An arginine projects from a helix of the target, a DUF7344 domain-containing protein from Halobacteriales, offering a long stem to pack against and a positive tip to pair with. Facing it is a minibinder of 86 residues.

Target sequence: MTRRDPTAHVERLRELSDQESFLEPISTLRRRTVIRYMNRLAPTASVNTKELARVCASIEQNEPLSTLARSDFRRSVQGLRQRDLTRLSIAGVLDTQGTDSIVRGERFELYADVLTAIDAKL

Starting binder sequence: GVSKEIAEKREYLENYELSGNEKIKELEDFLEEIEKKYDFSEEQKNFIEYAKGLLSGARNDDDISDNEKVNSAYYYVKLLEEKLKD

All structures here are predicted, and the effect of each change is judged from the computed interface, not measured.

The arginine is target R40, which meets Y75, K78, L79 and E82 of binder helix 4. Earlier in that helix, N67, E68 and N71 face a largely polar patch around target S46, E51 and R54. Binder helix 3 rests L54 on the target loop containing P64 and L65. Each design is made from, and compared with, the best so far, called the reference.

The first design makes the change E68Y. Binder E68 forms a salt bridge with target R54, but also lies against the like charge of target E51. This design ranks far lower than the start, and the binder can no longer be placed with confidence. Losing the bridge and adding a bulky ring probably outweigh any relief from repulsion.

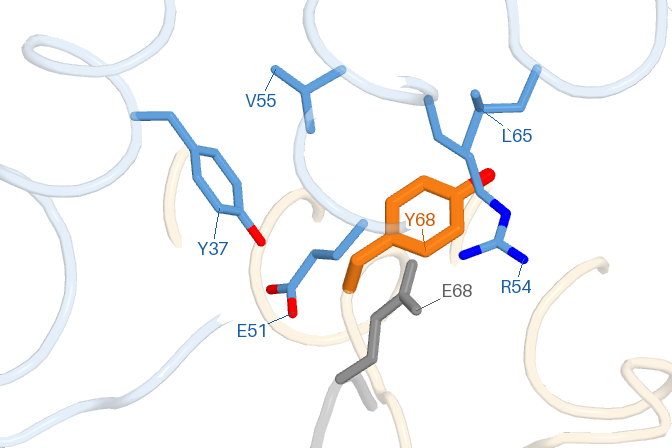
E68Y overlaid on the reference pose near target E51 and R54, with the old side chain gray, the new one orange and target residues blue. Only one of the repeated predictions is pictured each time, with dashes for its possible hydrogen bonds; some don't hold up in repeat predictions, and the text doesn't count them.

N71T alters a helix 4 asparagine that touches target L41 and hydrogen bonds to target E51 and the S46 backbone. The result ranks far lower, with no dependable pose. Threonine is also polar, but its shorter, branched side chain may be unable to span the partners that the amide joins.

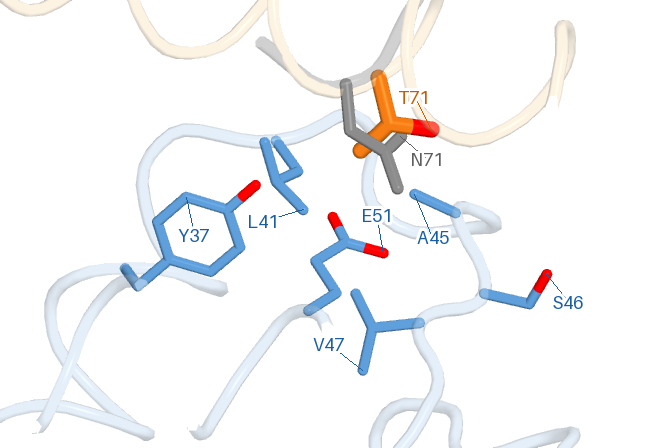
N71T overlaid on the reference pose, beside target L41, S46 and E51.

One turn along, Y75L replaces the ring that lies against target Y37 and R40. It ranks far below the reference, and its placement is uncertain. Leucine remains hydrophobic but lacks the broad, flat face that likely suits an arginine and a neighbouring tyrosine.

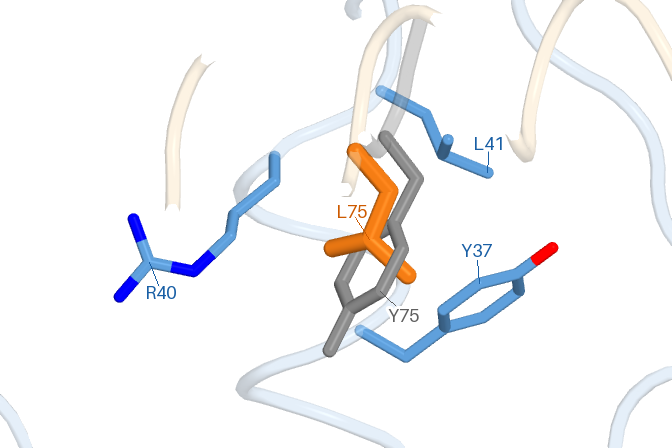
Y75L with target Y37, R40 and L41.

Y75M offers the same target pair, Y37 and R40, a flexible side chain instead. This too ranks far lower and yields no convincing complex. Taken with leucine, it suggests that hydrophobicity alone cannot stand in for tyrosine here.

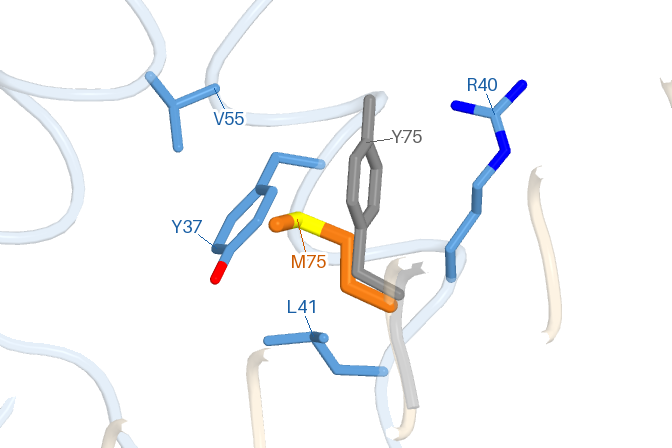
Y75M overlaid on the reference pose, near target Y37, R40 and V55.

K78E reverses the charge of a helix 4 lysine that leans on target R40. The design ranks far lower. Glutamate might seem a natural partner for arginine, and without a reliable pose the contacts cannot explain the drop. One possibility is repulsion from binder E82, a turn away.

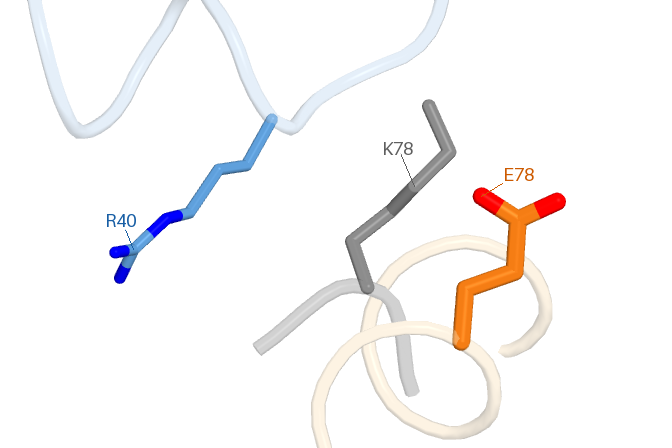
K78E beside target R40.

N67R and E68R come together, replacing the binder's hydrogen bond from N67 to the target S46 backbone and its salt bridge to target R54. The pair ranks far lower, leaving the docking unresolved. Added positive charge near target R54 is a plausible cause, though the two changes cannot be separated.

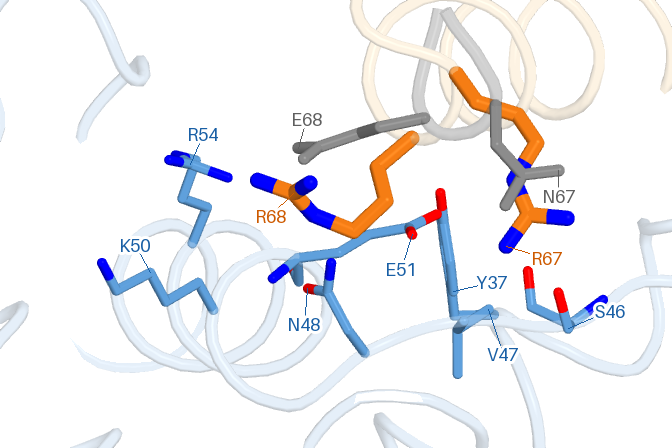
N67R and E68R overlaid on the reference pose, near target S46, E51 and R54.

L79A trims a helix 4 leucine that sits against target R40. The design ranks far lower. Alanine only grazes the arginine and the binder shifts, which suggests that leucine's bulk helps seat this end of the helix.

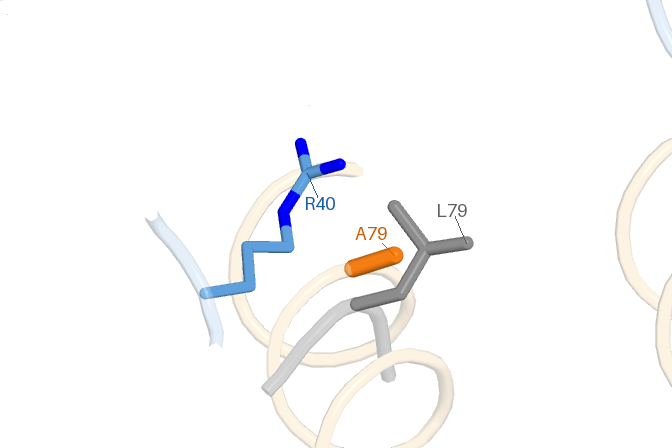
L79A beside target R40.

In the binder loop before helix 4, I64A accompanies S65D. Binder I64 only brushes target R54, and S65 has no consistent partner. This design ranks far lower, with no trustworthy placement. Such sparse contacts do not account for the loss; altered loop shape or charge may contribute.

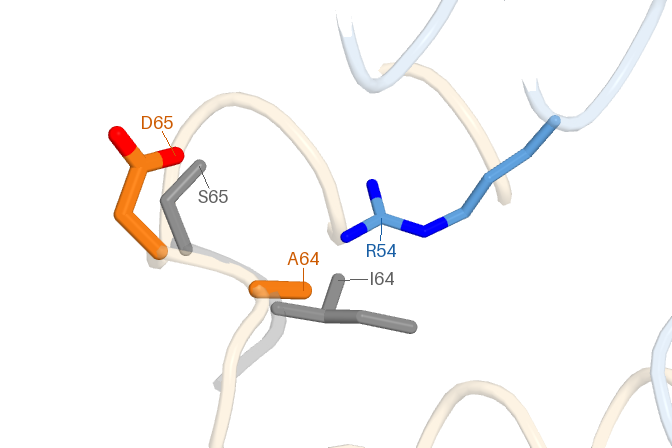
I64A and S65D overlaid on the reference pose, near target R54.

The next design combines L54S in helix 3 with Y74I in helix 4. Binder L54 rests on target P64 and L65, while Y74 skims target R40 and L41. It ranks far higher and becomes the reference, so both changes carry forward.

Neither new residue does much directly: S54 just reaches target L65, and I74 has no lasting contact. Instead the binder shifts, and its Y50 now lies against target N62, hydrogen bonding to both side chain and backbone. Binder N67 and N71 give up their bonds to the target S46 backbone. Removing bulk may let helix 3 settle against the target loop, but neither change can take the credit alone.

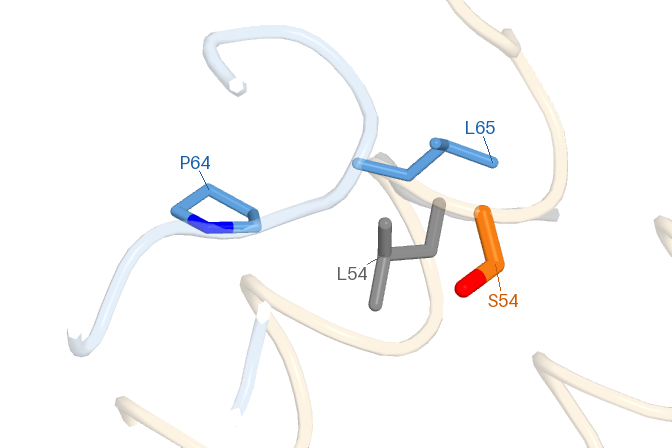
L54S with target P64 and L65.

On this new reference, E82L replaces the helix 4 glutamate that forms a salt bridge with target R40. The design ranks far lower. The binder adopts a different pose, with L82 against target I118, outside the original site. The charge pair probably helps specify where the binder sits, which a leucine cannot do in the same way.

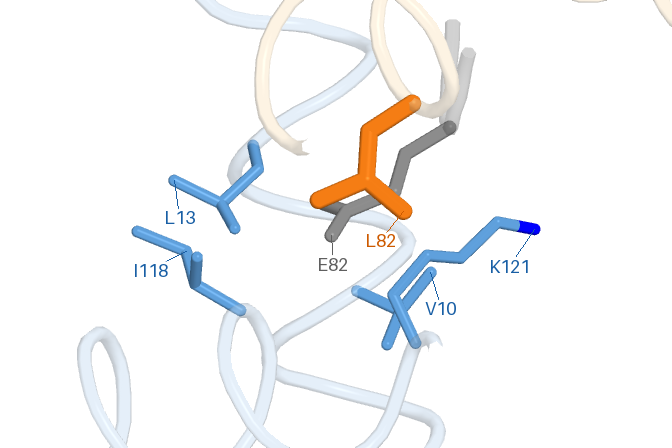
E82L near target I118 and K121, with the old binder overlaid on the new pose.

E68Q and Y75F each make a small chemical alteration. In the reference, binder E68 touches target E51 and pairs with R54, while binder Y75 contacts target Y37, R40 and V55. Together the changes rank far lower. Q68 trades the salt bridge for a hydrogen bond to target N48, and binder I64 leaves target L65. F75 keeps the ring's contacts and adds target R36, so suspicion falls on the lost charge, although this design cannot settle the matter.

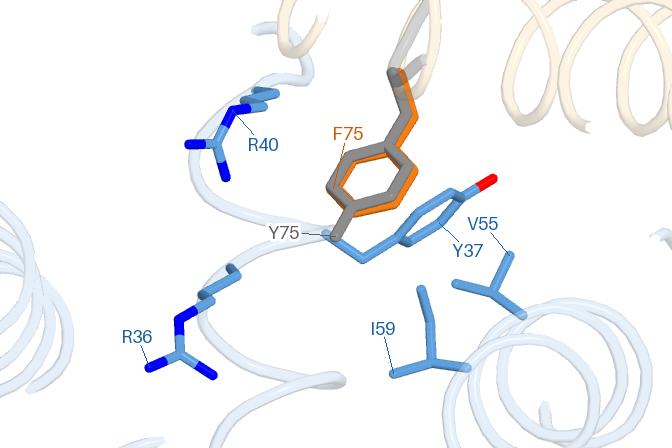
Y75F among target R36, Y37, R40 and V55.

N71D puts an acid in place of the binder amide that touches target L41 and hydrogen bonds to target E51. It ranks far lower, and no clear pose emerges. Aspartate has nearly the same shape, but it cannot ordinarily donate that hydrogen bond and would be expected to repel the glutamate.

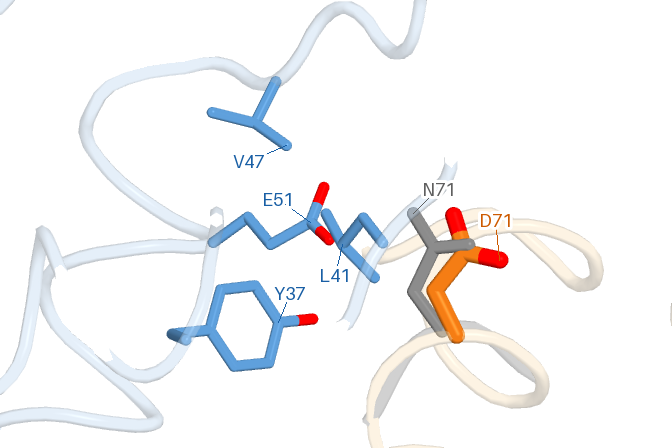
N71D overlaid on the reference pose, near target L41 and E51.

Y50E and Y76L remove two binder rings. Y50, in helix 3, lies along target N62, E63 and P64 and hydrogen bonds to that loop; Y76, in helix 4, touches target I59. The design ranks far lower and cannot be positioned reliably. Swapping Y50's contacts for a negative charge near target E63 looks costly, but Y76L may share the blame.

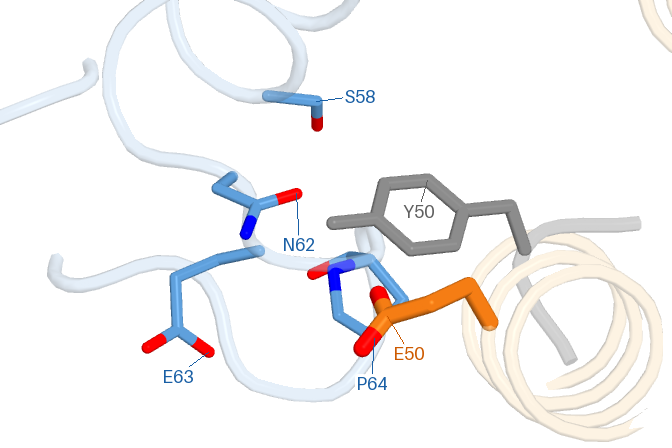
Y50E overlaid on the reference pose, beside target N62, E63 and P64.

E68Q now appears alone, neutralising the partner of target R54 while keeping its size. The design ranks far lower. Again Q68 bonds to target N48, the bridge disappears and binder I64 parts from target L65. A new contact between binder E49 and target P64 does not compensate. The charge therefore seems important, and since this change suffices for a large drop, the effect of Y75F remains unknown.

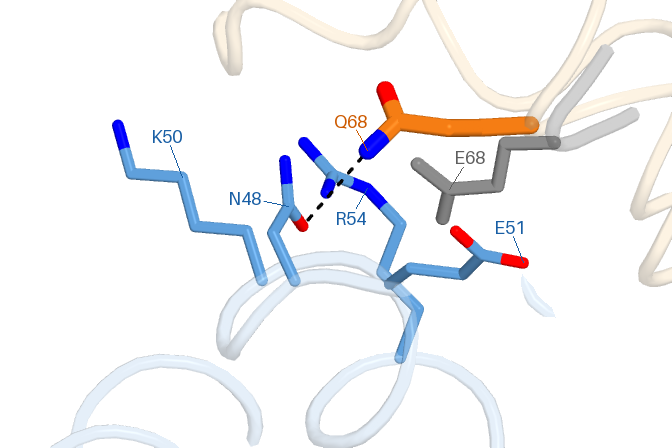
E68Q with target N48, E51 and R54.

E68H puts a small, mostly neutral ring in the same place between target E51 and R54. It also ranks far below the reference. H68 contacts target V47, N48 and E51, hydrogen bonding to N48, and binder S72 gains a bond to target Y37. However, the salt bridge is gone and binder Y50 loses target N62. New hydrogen bonds apparently do not make up for these losses.

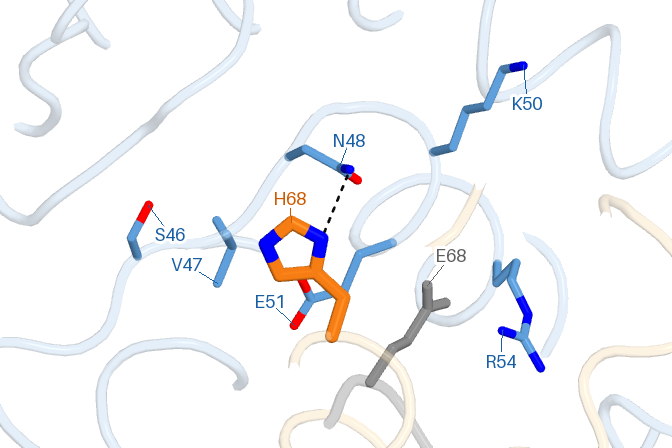
E68H among target V47, N48, E51 and R54.

I64A, on its own, shortens a binder loop residue that in this reference rests on target R54 and L65. The result ranks far lower. A64 makes only glancing contact with target N48, and the binder slides, bringing its E68 to target S46 and V47 and taking its Y50 off target N62. The isoleucine may act as a wedge that keeps both helices in register.

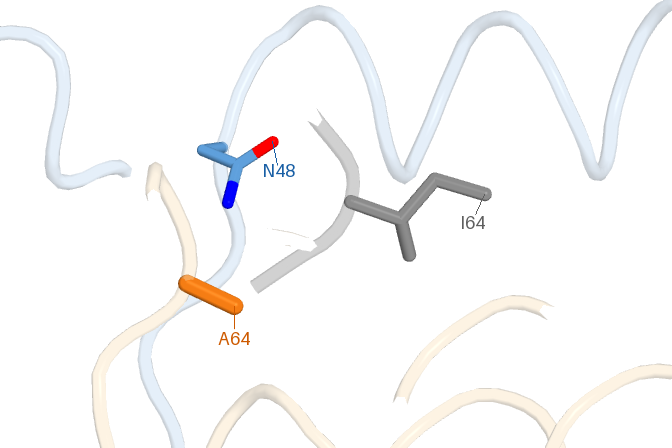
I64A near target N48, with the old binder overlaid on the new pose.

G53S adds a small side chain to helix 3, where glycine only lightly meets target P64, L65 and S66. This design ranks higher and becomes the reference. S53 fits against target P64, and its backbone hydrogen bonds to target S66. Binder Y50, S54 and N67 gain bonds to the backbones of target S58, L65 and S46, respectively. In exchange, Y50 loses its bonds to target N62, and binder D61 loses a salt bridge with target R54. Serine plausibly fills a small gap while steadying the helix better than flexible glycine.

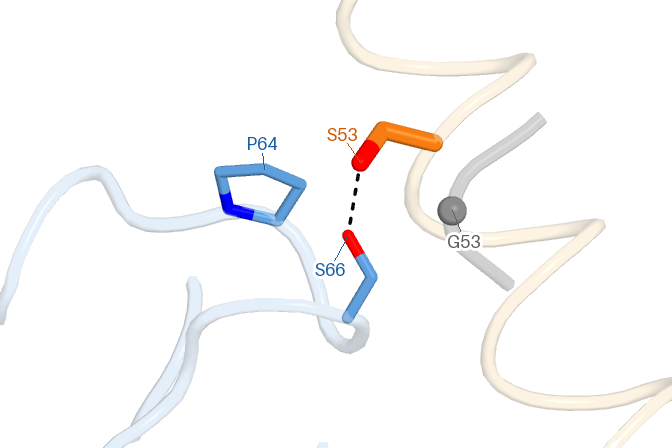
G53S with target P64 and S66.

S53N and E68R alter both that serine, at target P64 and S66, and the glutamate paired with target R54. The combination ranks far lower. In a shifted pose, N53 scarcely reaches target S66, while R68 turns to target S46, V47 and the D100 backbone. Binder Y50 loses its bonds to target S58 and E63. The charge reversal fits the other losses at position 68, so asparagine's own effect is unclear.

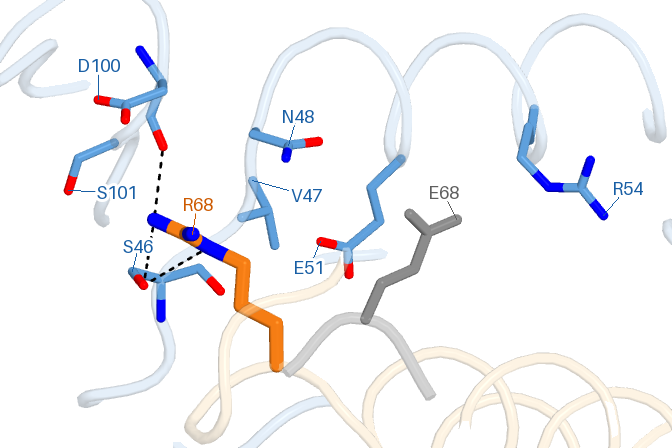
E68R near target S46, V47, R54 and D100.

S54E lengthens and charges the helix 3 serine that hydrogen bonds to the target L65 backbone. The design ranks lower. E54 lies against target L65 without that bond, and binder Y50 loses its packing with target N62 and its bonds to target S58 and E63. As with the original leucine, a larger residue here may hold helix 3 away from its best fit.

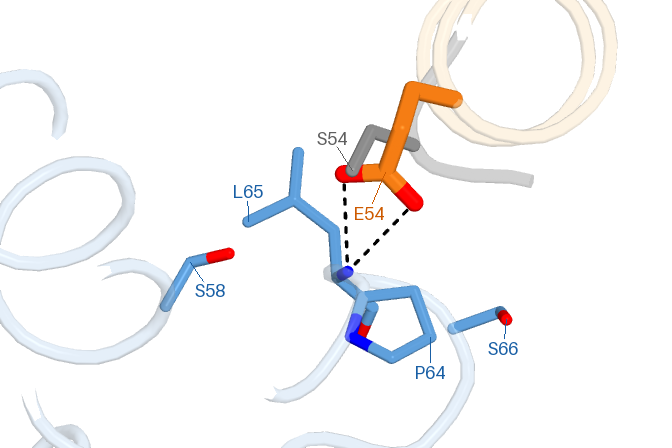
S54E with target S58, P64, L65 and S66.

The best design overall carries G53S, L54S and Y74I. It ranks far higher than the start, and its interface is predicted with confidence.

Final binder sequence: GVSKEIAEKREYLENYELSGNEKIKELEDFLEEIEKKYDFSEEQKNFIEYAKSSLSGARNDDDISDNEKVNSAIYYVKLLEEKLKD

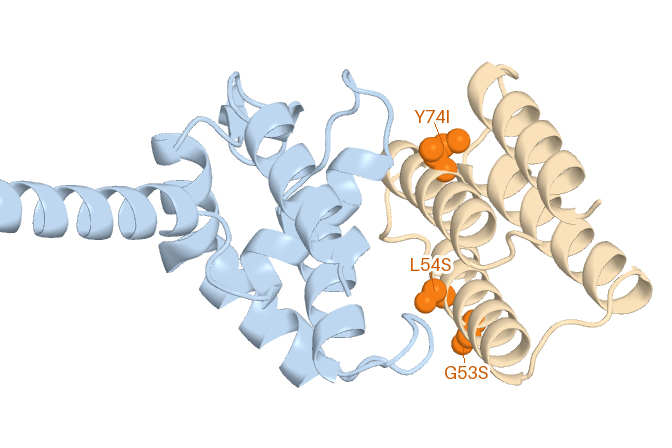
The final complex, with the target pale blue, the binder pale orange and the side chains changed by G53S, L54S and Y74I as orange spheres.

The predictions favor a binder that surrounds target R40 from helix 4, with a tyrosine ring at 75, lysine at 78, leucine's bulk at 79 and glutamate at 82 for the salt bridge. At the polar patch, they favor a negative charge at binder 68 for target R54, an amide at 71 for target E51 and the S46 backbone, and a substantial hydrophobic residue at loop position 64. Binder N67 bonds to target S46 and binder I74 touches target L41, though neither position is varied alone.

Against the target loop from N62 to S66, the preferred arrangement is tyrosine at binder 50 with small serines at 53 and 54, close enough to reach the target backbone. The modelled results argue against enlarging binder position 54, shrinking 64 or 79, replacing the ring at 75 with an aliphatic chain, removing the charge at 68 or 82, and placing an acid at 71 or 78.